# Refining a nanobody against an Activator of Hsp90 ATPase homologue

The target is the Activator of Hsp90 ATPase homologue 1/2-like C-terminal domain-containing protein from Bacteroidota.

Target sequence: MSEGKYVKQSYQFNASVADVWDALINPEKTRQYMFGCDPVTGWIPGEALDWVGAEDGITYVKGKLVQFDPPFIFSMTTYDPSAPIQDDYHVVGEYKLSHENGITTMEISQGDFSKVTNGDERFEEAKKSWKSAMEVFRKVVES

Starting nanobody, numbered sequentially rather than by an antibody scheme: EVQLVESGGGLVQAGGSLRLSCVASGITDDFYKMAWYRQPPGNERDWVATIFFQSTYYADSVKGRFTVSRDNAKNTLYLQMNSLEPEDTATYYCWDGLYRIWGQGTLVTVSS

Modelled complex:
């Protein structure tokens, strides 16, 4: 029996849910913590959501918007379009927000890395990269 | 404080090769997106190449001639430039996508 392989991280911000949500979807904010990338999408579940470098126009990540329930849930599939081997399955990233007593909590989930090529290496890298990106994200939302 | 320092520029004859280095200081070795840009004399800064996680990307003008690579143990990004042409003459800059900082640049001059 194989258990799934999911990155799961939780962050709390001294910020409103609206401010945290804006930072998740607003390209002027996403560029600051998502490696200079814009989300390019019509924000309709089932349609494409691509992550495009704002300065070079390169599509670094492709996928589909899965769930979009502002301001609480945003999830999408993601894959590397330049990878030499393309899996049939693509990992799903998800943000869930909640708010209590002036604090917004964000739960991050990404997986299942057990179902993709080089999944163990990609899982370990994702754990580290989320942590690094969220350190910048905090500065963006709590400024 | 994170800083990027480029080196390896110089004067080279057309058809020659150079390898540029970009050493990061004051940082961890968790660079996920790194890029090379270049600024020809009197012109705008142009994108050259990117490493993004495990993938590499190149501008059409350098495909097949330039190779970007990374050595995490040395906190160093490289640009191997082969079959150089006079049009490659520029100041080359390193860029980090997480911290969004630039290096100071290294001048490459390709003579005909």
């Amino acid at each position: 029996m194989s258990e799934g392989k999911y990155v799961k991280q939780s962050y709390q911000f001294n910020a409103s849910v609206a401010d945290v949500w804006d930072a998740l979807i607003n390209p002027e904010k996403t560029r600051q913590y998502m490696f200079g990338c814009d989300p390019v999408t019509g924000w309709i579940p089932g349609e494409a959501l691509d992550w495009v470098g704002a300065e070079d126009g390169i599509t670094y990540v492709k996928g589909k918007l899965v769930q979009f329930d502002p301001p609480f849930i945003f999830s999408m599939t993601t894959y590397d379009p330049s990878a030499p081997i393309q899996d049939d399955y693509h990992v799903v990233g998800e943000y869930k927000l909640s708010h209590e007593n002036g604090i917004t909590t964000m739960e991050i989930s990404q997986g299942d890395f057990s179902k993709v090529t080089n999944g163990d290496e990609r899982f370990e890298e994702a754990k580290k990269s989320w942590k690094s990106a969220m350190e910048v994200f905090r500065k963006v939302v709590e400024s | 404080e994170v800083q990027l320092v480029e080196s390896g520029g110089g004067l080279v004859q057309a058809g020659g090769s150079l390898r540029l280095s970009c050493v990061a200081s004051g940082i961890t070795d968790d660079f996920y997106k790194m890029a090379w840009y270049r600024q020809p004399p009197g012109n705008e800064r142009d994108w050259v190449a990117t490493i993004f996680f495990q993938s590499t990307y190149y501008a059409d003008s350098v495909k097949g001639r330039f190779t970007v690579s990374r050595d995490n143990a040395k906190n160093t990004l490289y640009l191997q430039m082969n079959s150089l042409e006079p049009e490659d003459t520029a100041t080359y800059y390193c860029w980090d996508g997480l911290y969004r900082i630039w290096g100071q640049g290294t001048l490459v001059t390709v003579s005909s």

All structures and binding changes described here are computed predictions, not measurements.

## Phe52→Leu and Tyr57→Leu

Problem: What happens when leucine replaces two aromatic residues in the binder's CDR2 loop?

Solution: The variant is predicted to bind far more weakly. In the starting design, Phe52 rests against target Tyr60 and Val61, while Tyr57 meets target Ile58 and Tyr60 and hydrogen-bonds to Asp80 and Ser82. Leucines may cover this patch too poorly, but the variant cannot be placed reliably. The starting design remains the incumbent, the best so far.

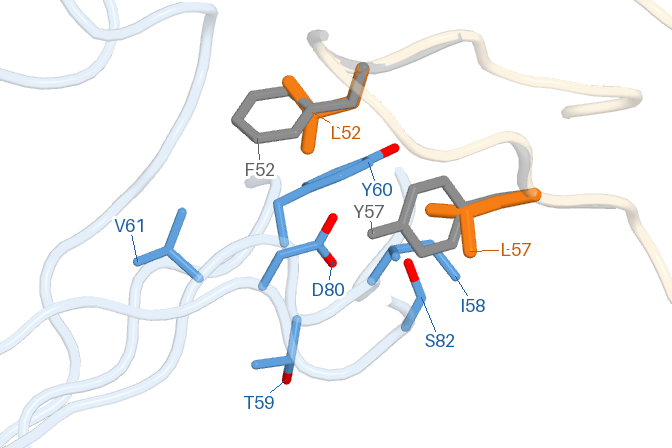
Phe52→Leu and Tyr57→Leu overlaid on the earlier pose near target Ile58, Tyr60 and Val61, with old side chains gray, new ones orange and target residues blue. The close-ups each come from a single predicted structure, whose polar contacts are dashed; the description keeps to bonds found in a majority of the models.

## Tyr57→Phe and Gly97→Tyr

Problem: How does removing a CDR2 hydroxyl while adding a CDR3 ring affect binding?

Solution: The pair is predicted to be beneficial and gives the new incumbent. Phe57 gives up the hydrogen bonds to target Asp80 and Ser82 but still lies against Ile58, Tyr60 and Ser82. Tyr97 settles against target Phe35, which glycine only grazed.

Elsewhere, binder Tyr37 gains a hydrogen bond to target Glu55 and binder Leu98 reaches target Tyr33 and Val136, although binder Thr50 loses its hydrogen bond to target Tyr60. Extra nonpolar burial may outweigh the losses, but neither replacement can be credited alone.

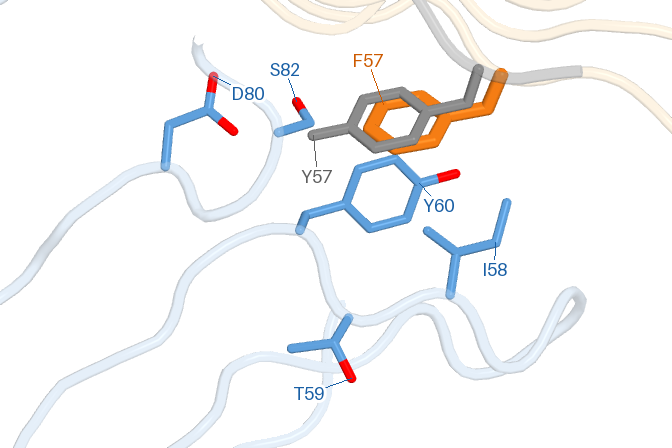
Tyr57→Phe beside target Ile58, Tyr60, Asp80 and Ser82.

## Asp29→Ser

Problem: What follows from trading this CDR1 acid for a small, uncharged side chain?

Solution: The replacement is predicted to be neutral, so the incumbent stays. Aspartate and serine both hydrogen-bond to target Ser132, suggesting that this contact needs no charge.

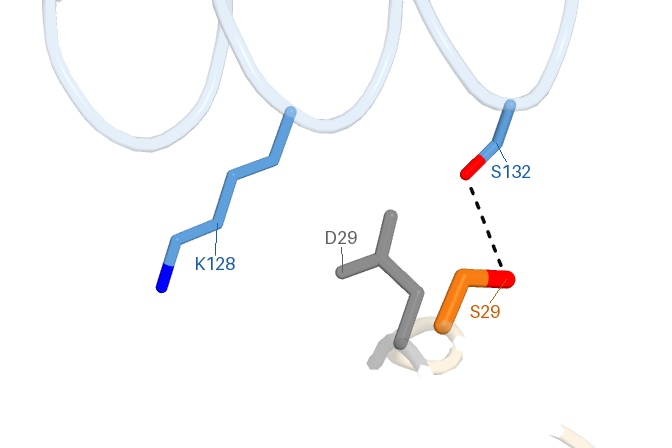
Asp29→Ser near target Lys128 and Ser132.

## Phe53→Tyr and Gln54→Asn

Problem: How does CDR2 respond to an added hydroxyl and a shorter amide?

Solution: These replacements are predicted to impair binding and are dropped. Phe53 touches target Phe35, Glu125 and Ser129. Tyr53 keeps Glu125 and hydrogen-bonds to Ser129, but leaves Phe35. Asn54 loses glutamine's hydrogen bond to target Glu125, plausibly for lack of reach. Either change could be responsible.

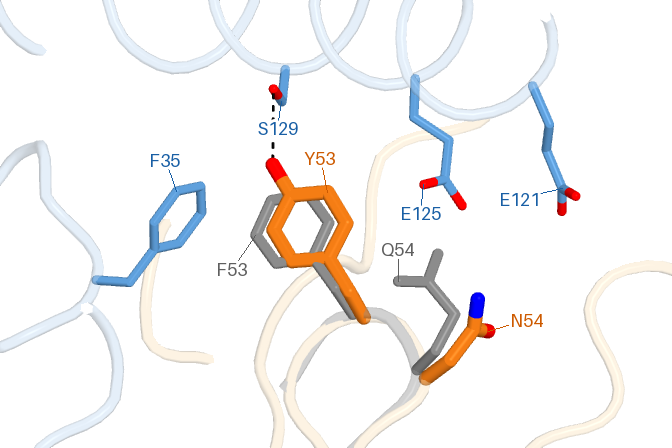
Phe53→Tyr and Gln54→Asn with target Phe35, Glu125 and Ser129.

## Tyr32→Leu and Leu98→Ile

Problem: What if a CDR1 ring becomes aliphatic and a CDR3 leucine becomes its isomer?

Solution: Predicted binding is much weaker, and the incumbent stands. Leu32 retains tyrosine's contacts with target Phe35 and Ser129 but misses Lys128. Leu98 spans target Tyr33, Phe35, Ser132 and Val136, whereas Ile98 keeps only Phe35. Branching closer to the backbone may fit this largely nonpolar surface poorly, though that effect is not isolated.

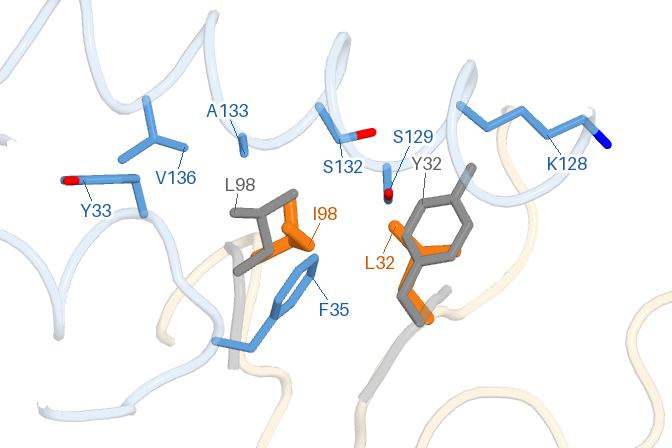
Tyr32→Leu and Leu98→Ile among target Tyr33, Phe35, Lys128 and Val136.

## Phe53→Arg and Ser55→Asp

Problem: What do a positive and a negative charge bring to CDR2?

Solution: Together they are predicted to be strongly deleterious, and neither is kept. Arg53 forms a salt bridge with target Glu125 but loses the ring's contacts with Phe35 and Ser129. Where Ser55 hydrogen-bonds to target Asp80 and Ser82, Asp55 puts a negative charge beside Asp80. Binder Gln54 also loses its hydrogen bond. Repulsion and lost packing probably outweigh the new salt bridge.

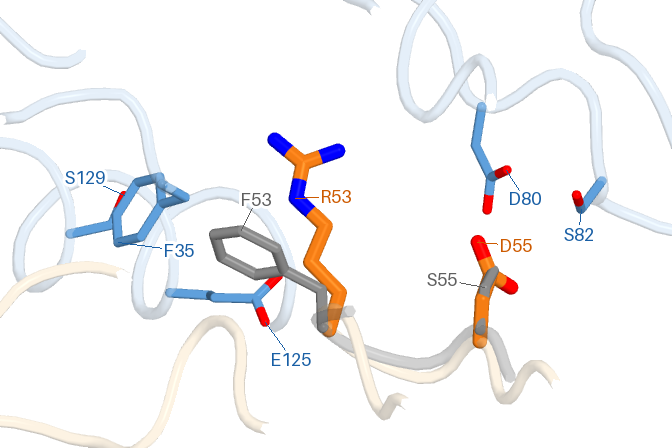
Phe53→Arg and Ser55→Asp near target Asp80, Ser82 and Glu125.

## Phe53→Tyr and Leu98→Pro

Problem: How does tyrosine in CDR2 fare alongside proline in CDR3?

Solution: This variant is predicted to bind far more weakly and is set aside. Tyr53 again hydrogen-bonds to target Ser129 while leaving Phe35. Pro98 only brushes target Ser132 and Val136, abandoning Tyr33 and Phe35. Proline lacks leucine's reach and restricts the backbone, either of which could add to any cost of Tyr53.

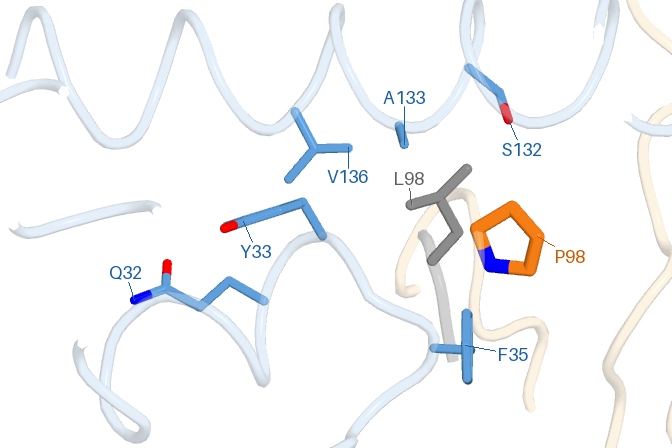
Leu98→Pro with target Tyr33, Phe35, Ser132 and Val136.

## Phe52→Lys and Phe53→Ile

Problem: What results when lysine and isoleucine replace the neighboring CDR2 phenylalanines?

Solution: The replacements are predicted to impair binding severely, leaving the incumbent in place. Phe52 had covered target Tyr60 and Val61, and Phe53 target Phe35, Glu125 and Ser129. No dependable binding geometry emerges for the variant, so lost ring surface and a charge on a nonpolar patch are only possible explanations.

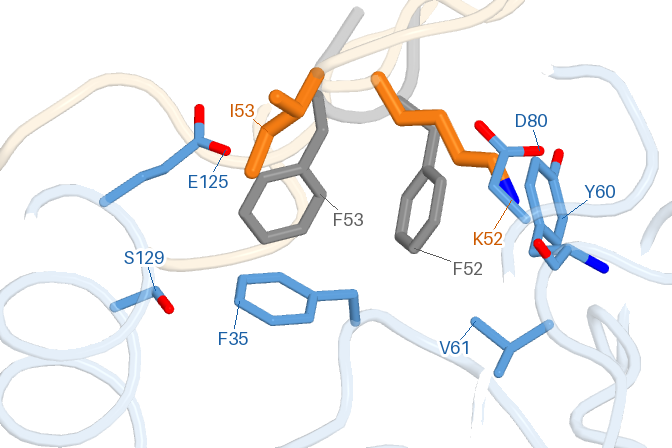
Phe52→Lys and Phe53→Ile overlaid on the earlier pose beside target Phe35, Tyr60, Val61 and Glu125.

## Asp29→Ser and Phe31→Leu

Problem: What happens when serine at position 29 is paired with a nearby CDR1 leucine?

Solution: The variant is predicted to bind more tightly and becomes the incumbent. Ser29 now just skims target Ser132, and neither residue at binder position 31 has a steady target contact. Nearby, binder Tyr32 trades its contact with target Lys128 for a hydrogen bond to the Ser129 backbone, and binder Phe52 reaches target Phe35. Since Asp29→Ser alone is predicted to be neutral, Leu31 or the combination may act indirectly, by adjusting the loop.

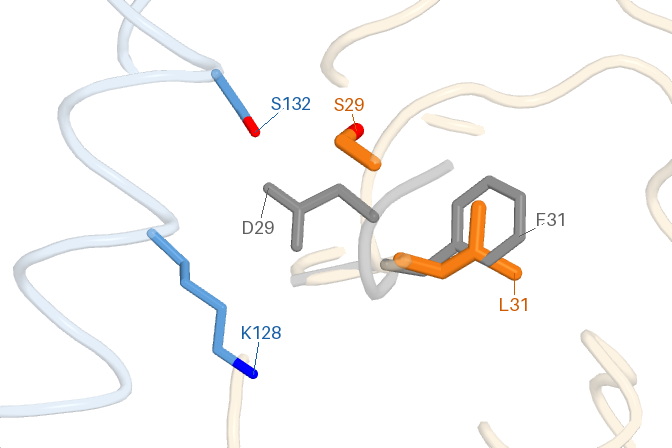
Asp29→Ser and Phe31→Leu with target Lys128 and Ser132.

## Thr50→Val

Problem: What is the effect of exchanging a hydroxyl for a methyl group in CDR2?

Solution: The replacement is predicted to improve binding and is carried forward. Both side chains sit against target Tyr60, so the contacts alone do not explain the gain. Threonine's hydrogen bond to that residue is already gone, and a similarly shaped nonpolar group may suit the ring better.

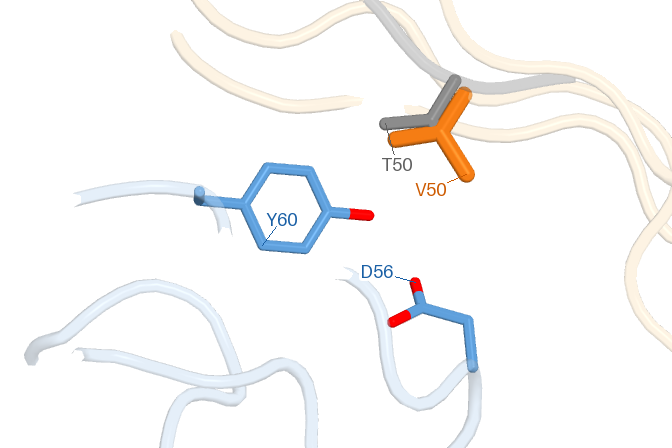
Thr50→Val beside target Asp56 and Tyr60.

## Asp30→Ser and Arg100→Leu

Problem: How does the binder fare with a charge removed from both CDR1 and CDR3?

Solution: The change is predicted to be highly deleterious and is discarded. Asp30 forms a salt bridge with target Lys128, while Ser30 has no lasting target contact. Leu100 touches target Gln32, as arginine does. The lost salt bridge is the visible suspect, but removing the arginine may also matter.

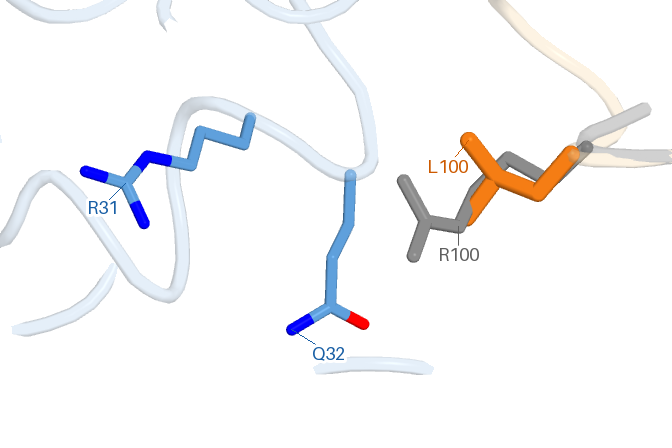
Arg100→Leu near target Arg31 and Gln32.

## Lys33→Tyr

Problem: What does an aromatic ring do in place of this CDR1 lysine?

Solution: Predicted binding falls sharply, so lysine stays. Lys33 lies along target Phe35 and Tyr60 and hydrogen-bonds to the Phe35 backbone. The tyrosine still touches Phe35 and bonds to target Ser129, but loses Tyr60 and the backbone bond. Binder Tyr32 also loses its hold on target Phe35 and Ser129, suggesting that the bulky ring displaces its neighbor.

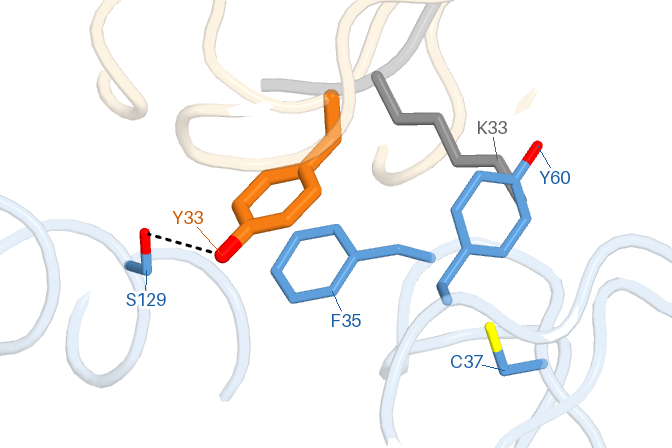
Lys33→Tyr among target Phe35, Tyr60 and Ser129.

## Phe52→Leu and Ser55→Ile

Problem: How do two branched aliphatic side chains suit CDR2?

Solution: They are predicted to impair binding greatly, and the incumbent holds. Phe52 had touched target Phe35, Tyr60 and Val61, and Ser55 had hydrogen-bonded to target Asp80 and Ser82. The variant's placement is too uncertain to read. Leucine's smaller surface and isoleucine's lack of a hydroxyl could both contribute.

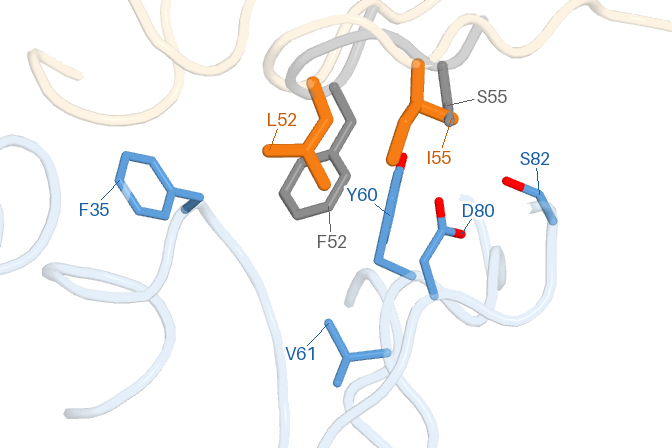
Phe52→Leu and Ser55→Ile overlaid on the earlier pose near target Tyr60, Val61, Asp80 and Ser82.

## Ser29→His and Asp30→Glu

Problem: What changes when two adjacent polar residues in CDR1 grow larger?

Solution: The pair is predicted to be neutral and is not adopted. His29 meets target Ser132 more fully than serine does, and binder Tyr32 gains a hydrogen bond to the target Lys128 backbone, without evident benefit. Glu30 preserves the salt bridge to Lys128, suggesting that charge matters more than length there.

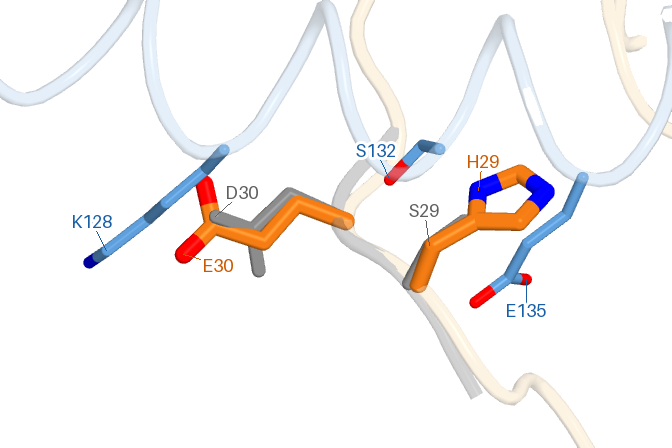
Ser29→His and Asp30→Glu with target Lys128, Ser132 and Glu135.

## Phe53→Val

Problem: What happens when this CDR2 residue shrinks but stays nonpolar?

Solution: The variant is predicted to bind much more weakly, so phenylalanine remains. Its ring lies against target Glu125 and Ser129, whereas valine scarcely reaches Glu125. Binder Tyr32 and Gln54 also lose their hydrogen bonds to that helix. The ring probably both covers the helix and supports neighboring contacts.

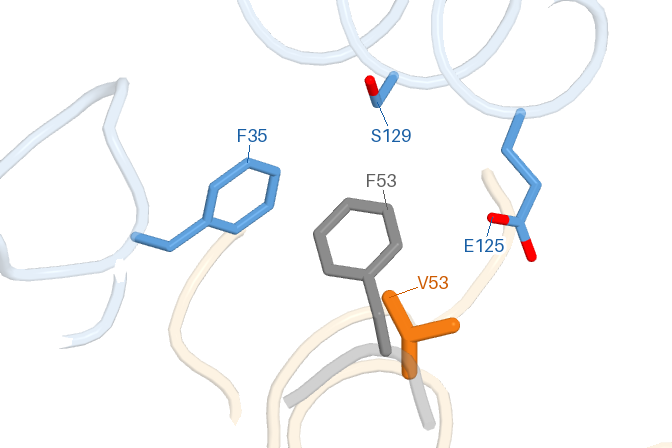
Phe53→Val beside target Phe35, Glu125 and Ser129.

## What the target wants from a binder

The overall best design carries Asp29→Ser, Phe31→Leu, Thr50→Val, Tyr57→Phe and Gly97→Tyr. It is predicted to bind far more tightly than the start, with a confidently modelled interface.

Final sequence: EVQLVESGGGLVQAGGSLRLSCVASGITSDLYKMAWYRQPPGNERDWVAVIFFQSTFYADSVKGRFTVSRDNAKNTLYLQMNSLEPEDTATYYCWDYLYRIWGQGTLVTVSS

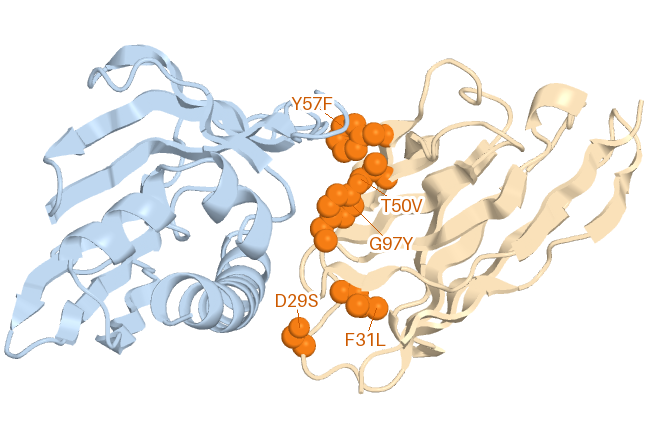
The final complex, with the target pale blue, the binder pale orange and side chains that differ from the start as orange spheres.

The predictions favor nonpolar cover around target Phe35 and Tyr60. Binder Val50, Phe52 and Phe57 gather at Tyr60, while binder Tyr32, Phe52, Tyr97 and Leu98 surround Phe35. Single replacements give the clearest evidence, favoring valine over threonine at binder position 50, slender lysine over tyrosine at 33, and phenylalanine over valine at 53.

Paired replacements suggest, less firmly, keeping an acid at binder position 30 for target Lys128, glutamine at 54 for target Glu125, and a small hydroxyl at 55 for target Asp80 and Ser82. Binder position 29 appears tolerant, and the ring at 57 can do without its hydroxyl.

The predictions disfavor variants that remove the rings at binder positions 32, 52 or 53, reshape Leu98, or place an acid beside target Asp80. A new hydrogen bond or salt bridge does not rescue predicted binding in the variants that sacrifice this central packing.